A binder for this winged helix-turn-helix domain-containing protein has to cover a largely hydrophobic patch of helices and loops while accommodating the charged side chains and backbone groups at its rim. The structures and outcomes below come from a structural model and are plausible predictions, not measurements.

Target: MMQYLSVFEALGNQTRLNAFNFIYRSGQNGARPKDIIEQYGLDSGTLDFHLKKLMAVNLITLRKGGTKGRYFPNQDLPKGLNQLFAEELLPH

Starting minibinder: SAEEDRELREIVSRAVRALRSFARNAEAGAIDPALDAMIERVKEAVRVLEALLRDPDPVDPELVERIFEYAYLALFNPPETDPRVVERLARAQ

Predicted structure:
């Protein structure tokens, strides 16, 4: 119950919702912080604060690949009925 | 207990505020039809939770857990949310 509430409250903020949606739609390609900054006109410190909150509730993970890391949706997030078709929204 | 029910209602009230804020924010930016379905399912969950808060009878913690799970699943896969959960939510009204 409290785990669900933490997720709801994390996504109840506009900036976190925008950042999460960008990361979620990037799928297994991942999202660089600079791309999120450019999309929403954020400063890097503000974005970093919100990304840490999203990580704290296990919505996203950080993986390094080159000079800077990329953020990915947590692989344990539900796929619901989309998992019946397996091929839709397959990230790279 | 009355204390346990009060604490549960506080948790439900926090969830209502968070999910309403989520739905409002997602709706303002929604251009994807998949997001429309997700937003409607979140609003359904909010309506049921609000009805529970208006009911003077003690709130069932198992029912709250199922509604929270429904809302959680809707956040990630809106069209594929289990219709059996939706049916149970409708009976709670």
């Amino acid at each position: 119950m409290m785990q669900y509430l933490s997720v709801f409250e994390a996504l109840g903020n506009q900036t976190r919702l925008n950042a999460f949606n960008f990361i979620y739609r990037s799928g297994q390609n991942g999202a660089r912080p600079k791309d999120i900054i450019e999309q929403y006109g954020l400063d890097s410190g503000t974005l970093d604060f919100h990304l840490k909150k999203l990580m704290a509730v296990n919505l996203i993970t950080l993986r390094k690949g080159g000079t800077k890391g990329r953020y990915f949706p947590n692989q344990d997030l539900p796929k619901g009925l989309n998992q019946l078709f397996a091929e839709e929204l397959l990230p790279h | 207990s009355a204390e346990e029910d009060r604490e549960l209602r506080e948790i439900v009230s926090r969830a209502v505020r968070a999910l309403r804020s989520f739905a409002r924010n997602a709706e303002a930016g929604a251009i994807d039809p998949a997001l429309d379905a997700m937003i409607e399912r979140v609003k359904e969950a909010v309506r049921v939770l609000e009805a529970l808060l208006r009911d003077p009878d003690p709130v069932d913690p198992e029912l709250v857990e199922r509604i929270f799970e429904y809302a959680y699943l809707a956040l990630f896969n809106p069209p594929e949310t289990d219709p059996r959960v939706v049916e149970r939510l409708a009976r709670a009204q």

This design is the first baseline. Its helices 1 and 3 surround target F8, while binder R14 and D32 form salt bridges with target E9 and R25.

Trial 1 is F22→Y + Y72→L + F76→V. Binder F22 touches target L11 and L17, Y72 spans target Y4, V7, F8 and P78, and F76 sits among target F20, L59, L77 and P78. The modelled interface deteriorates. In a shifted pose, Y22 loses L11, L72 loses P78, and V76 keeps only F20. The smaller side chains probably leave hydrophobic surface uncovered.

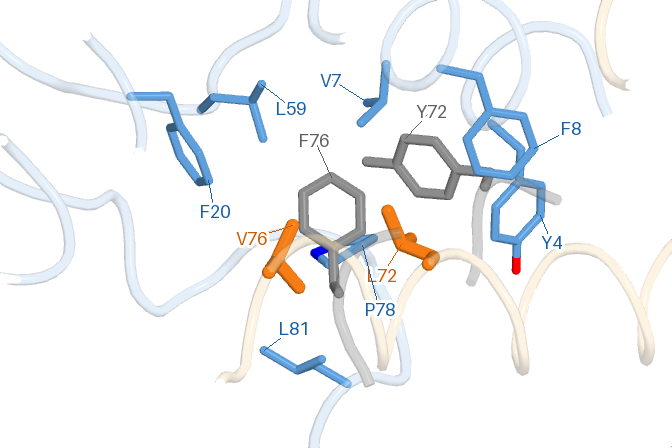
F76→V and Y72→L near target Y4, F8, F20 and P78, with old side chains gray, new ones orange and target residues blue. Throughout, dashed lines are the polar contacts of just the one model drawn; a bond that most other predictions lack is treated as absent in the text.

Trial 2, A15→G + F68→Y + A71→Q, changes residues lying against target F8; F68 also meets target M1 and Y4. The variant is predicted to bind far more weakly. The binder shifts, and its positions 15, 68 and 72 lose F8, though Q71 retains it. Added polarity and a helix-weakening glycine may both disturb the enclosure around this ring.

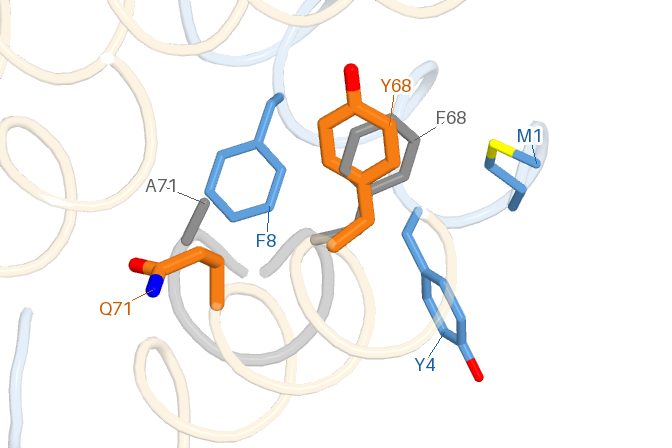
F68→Y and A71→Q beside target M1, Y4 and F8.

Trial 3 is N25→D + L75→M + P78→Y. Binder N25 touches target Q14 and hydrogen-bonds to the G12 backbone, L75 touches target F8, and binder P78 has no steady partner. The combination is computed to be favorable and becomes the baseline. D25 now bonds to the Q14 backbone, M75 adds target L11, and Y78 grazes target residues 78–80. Aspartate suits a backbone NH, and flexible methionine reaches farther than leucine. These gains may outweigh what the shifted pose loses: binder S21's bond to G12 and the D32 salt bridge.

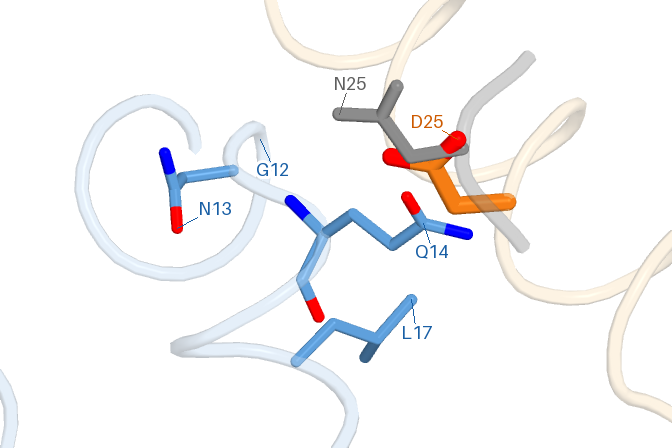
N25→D beside target G12, N13, Q14 and L17.

Trial 4 makes S21→H + D25→Y + P79→L. Binder S21 rests on target G12, D25 bonds to target Q14, and P79 has no lasting contact. Predicted binding is essentially unchanged, so the baseline stays. As the pose moves, H21 keeps G12, Y25 covers G12 through Q14, and L79 reaches target F20. New contacts may simply offset the lost backbone bond.

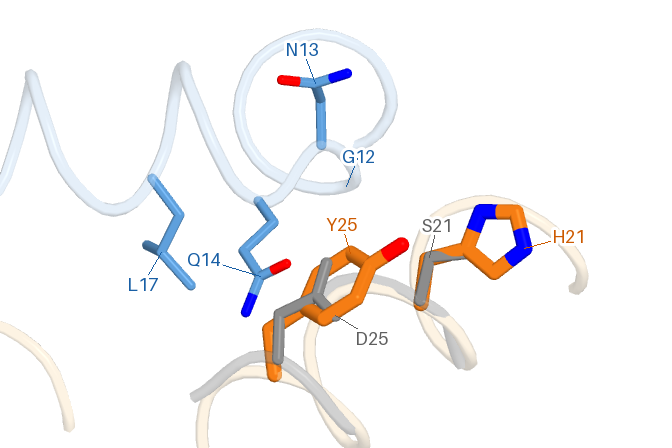
D25→Y and S21→H near target G12, N13 and Q14.

Trial 5 is D25→A + F68→I + N77→R. Binder D25 bonds to target Q14, F68 covers target M1, Y4 and F8, and N77 has no steady partner. By the model, this variant is less likely to bind. A25 loses the bond, I68 keeps only Y4, and R77 gains nothing. Binder helix 1 also loses contacts with M1 and F8, suggesting that the repositioned binder covers this patch less fully.

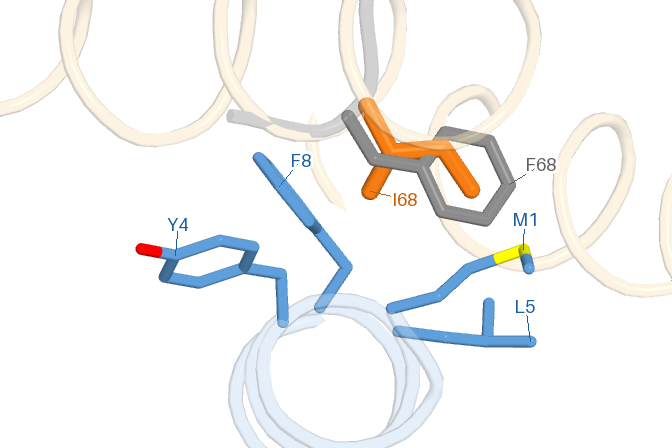
F68→I near target M1, Y4, L5 and F8.

In trial 6, L8→M + R14→Q + A71→M, binder L8 starts against target M1 and A71 against target F8, while R14 touches target L5 and pairs with E9. The substitutions are predicted to destabilize the complex greatly. Both methionines keep the old partners and Q14 keeps L5, but the salt bridge disappears. Lost charge pairing is a likely cause, though crowding at position 71 could contribute.

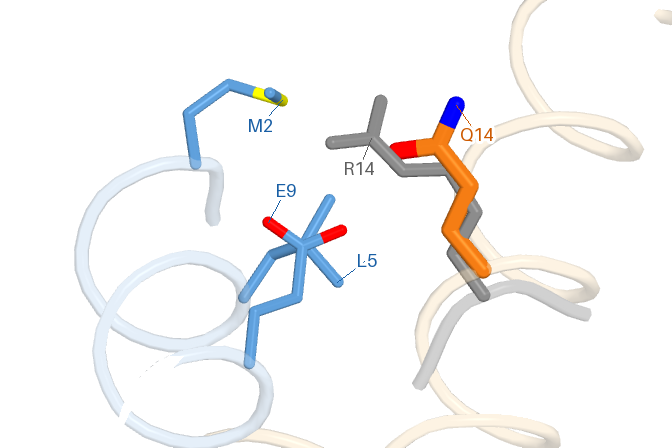
R14→Q beside target M2, L5 and E9.

Trial 7 is R14→W + S21→Y + A26→F. Binder R14 pairs with target E9, S21 touches target G12, and A26 grazes target L17. The modelled interface deteriorates sharply. No reliable pose emerges, so contacts cannot explain the result; the aromatics may be too bulky, and tryptophan cannot replace the charge.

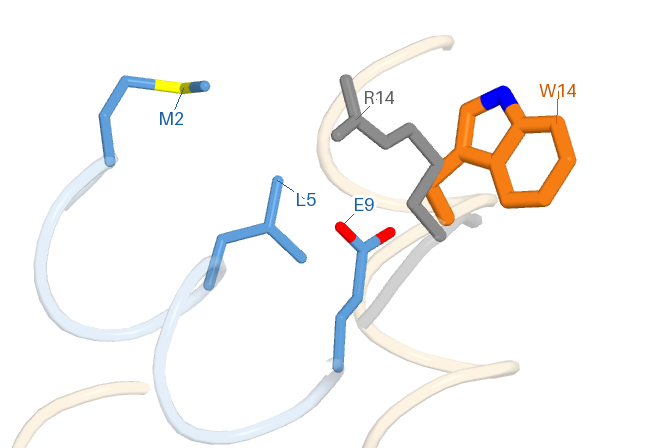
R14→W overlaid on the earlier pose, near target M2, L5 and E9.

Trial 8, Y70→F + P79→V + P83→S, changes binder helix 3 residues that lack steady target contacts. This design is predicted to bind more tightly and is carried forward. In the adjusted pose, F70 meets target L84 and A86, V79 meets target F20 and Y24, and S83 meets target Y24 and R25. Binder helix 2 also reaches target L90 and P91. Removing prolines may regularize the helix, and dropping the hydroxyl may suit nonpolar neighbors, but these effects are not separated.

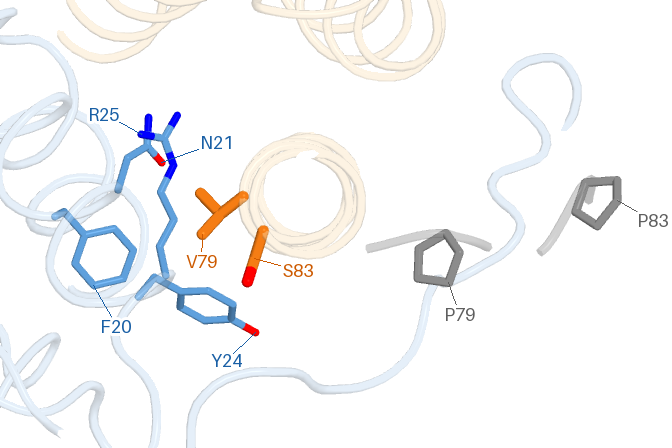
P79→V and P83→S near target F20, Y24 and R25, with the old binder overlaid on the new pose.

Trial 9 is V48→L + V64→K + Y72→L. Binder V48 touches target L90 and P91, V64 touches target M1, and Y72 spans target Y4, V7, F8 and P78. The model finds binding far less likely and cannot place the binder confidently. A charge beside M1 or the loss of the aromatic ring, as in trial 1, could be responsible.

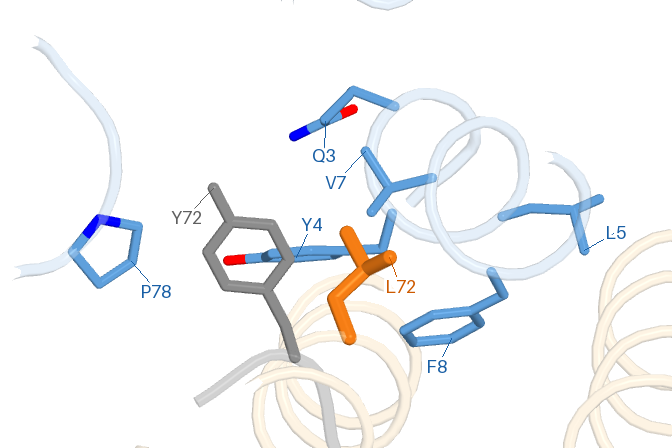
Y72→L overlaid on the earlier pose, near target Y4, V7, F8 and P78.

Trial 10 makes R66→D + A74→L + F76→A. Binder R66 touches target L89, A74 grazes target L84, and F76 nestles among target V7, F20, L59, L77 and P78. The set is computed to be unfavorable. Neither D66 nor L74 holds a contact, and A76 only brushes P78. Emptying that hydrophobic pocket probably contributes.

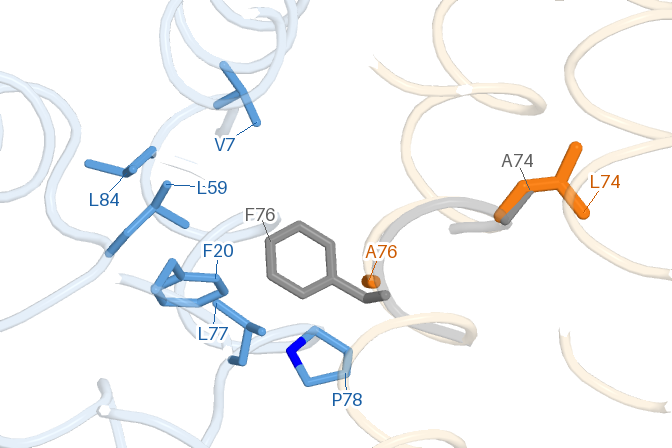
F76→A and A74→L near target F20, L59, P78 and L84.

Trial 11 is R14→M + A18→I + E80→D. Binder R14 pairs with target E9, A18 lies against target F8 and E9, and E80 touches target Y24 and K79 while bonding to the G80 backbone. Predicted binding is much weaker. With no dependable pose, the causes remain conjecture: lost charge, crowding near F8, or an acid too short for its hydrogen bond.

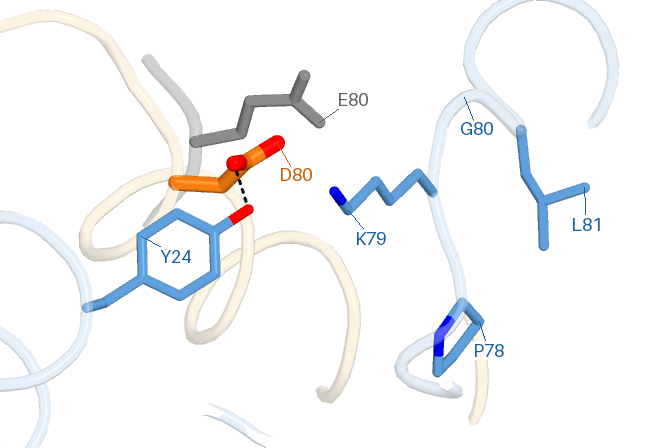
E80→D near target Y24, K79 and G80.

In trial 12, I11→Q + E65→N + D82→T, binder I11 initially touches target M1 and M2, E65 touches target Y4 and bonds to the M1 backbone, and D82 pairs with target R25. The change is computed to be about neutral, and the baseline stands. Q11 meets target M2 and L5, N65 merely touches M1, and T82 grazes target N21. The lost polar interactions may be worth little because water competes for them.

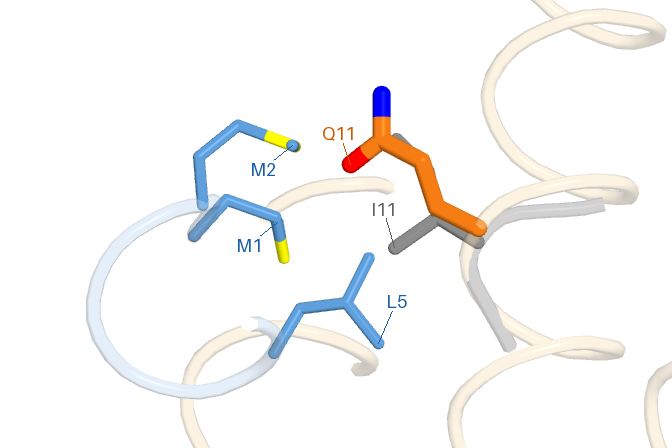
I11→Q beside target M1, M2 and L5.

Trial 13 is F22→I + M75→L + F76→M. Binder F22 touches target L11 and L17, M75 touches target F8 and L11, and F76 fills the pocket by target F20. The complex is predicted to be less stable. I22 trades L17 for target F8 and G12, L75 loses L11, and M76 keeps only target L59. Shape and reach appear to matter beyond hydrophobicity alone.

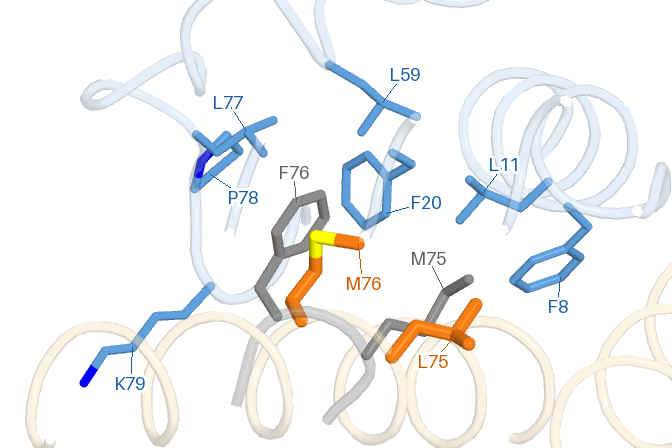
F76→M and M75→L near target F8, L11, F20 and L59.

Trial 14 makes R14→Y + M75→Y + V79→L. Binder R14 pairs with target E9, M75 covers target F8 and L11, and V79 touches target F20 and Y24. The result is computed to be strongly unfavorable. No trustworthy pose is available to explain it, though the charge is again gone and a rigid ring may fit poorly at position 75.

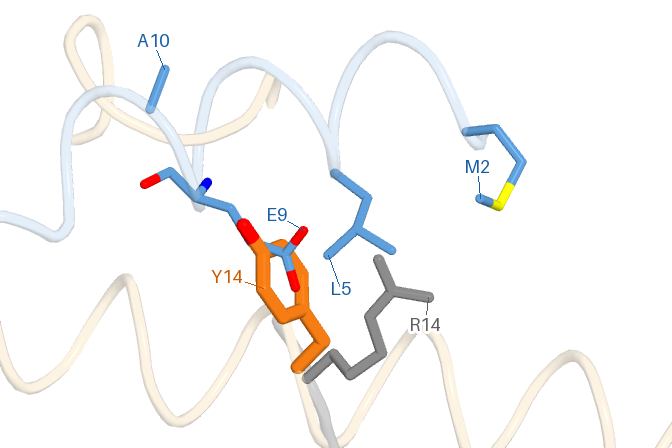
R14→Y overlaid on the earlier pose, near target L5, E9 and A10.

Trial 15 is D25→N + F76→M + S83→P. Binder D25 bonds to target Q14, F76 occupies its pocket, and S83 touches target Y24 and R25. The modelled interface deteriorates severely. N25 loses the bond, M76 keeps only target F20, P83 disengages, and binder D82 loses its salt bridge. Since F76→M also appears in the milder trial 13, the two reversions may add to the damage.

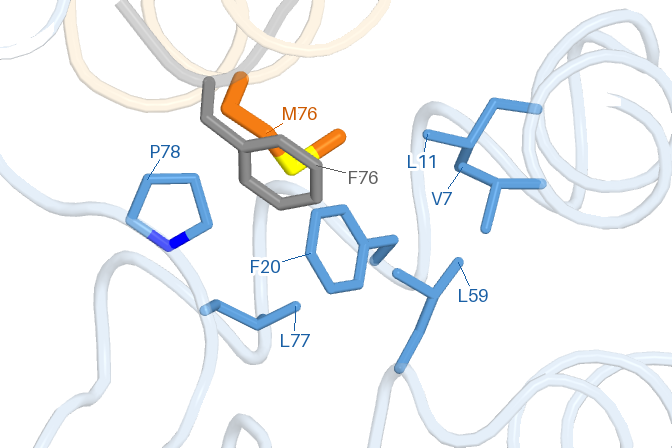
F76→M near target V7, F20, L59 and P78.

Trial 16 is R14→K + A45→D + F68→V. Binder R14 pairs with target E9, A45 brushes target L90, and F68 covers target M1, Y4 and F8. By the model, the variant is far less likely to bind, and its pose is uncertain. Keeping the positive charge is not enough here; lysine's shorter reach, an acid beside L90 or the missing ring could each matter.

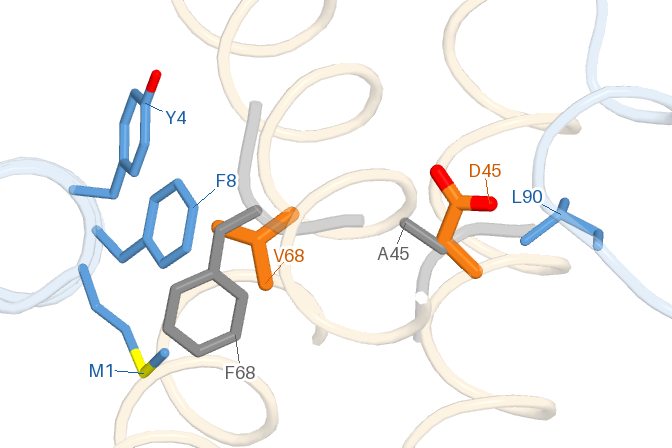
F68→V and A45→D overlaid on the earlier pose, near target M1, Y4, F8 and L90.

The best design comes from trial 8. It carries N25→D + Y70→F + L75→M + P78→Y + P79→V + P83→S and is predicted to bind far more tightly than the start.

Final sequence: SAEEDRELREIVSRAVRALRSFARDAEAGAIDPALDAMIERVKEAVRVLEALLRDPDPVDPELVERIFEFAYLAMFNYVETDSRVVERLARAQ

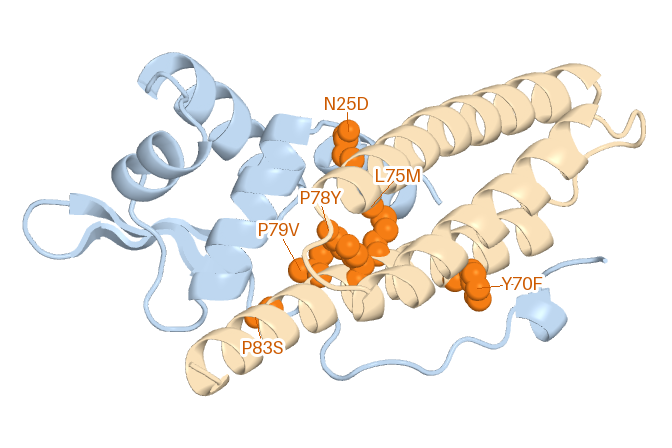
The final complex, with the target pale blue, the binder pale orange and side chains differing from the start as orange spheres.

Because substitutions come in groups, preferences at single positions are inferences. The predictions favor a nonpolar enclosure for target F8: small alanines at binder 15, 18 and 71, aromatic F68 and Y72, and flexible M75 extending to target L11. They favor phenylalanine at binder 22, against target L11 and L17, and at 76, in the pocket by target F20 and L59. Binder F70, V79 and S83 widen the interface, while at the rim binder R14 pairs with target E9 and D25 accepts a backbone hydrogen bond from target Q14. The predictions argue against shrinking the core aromatics, crowding the small positions, replacing R14 or returning proline to position 83.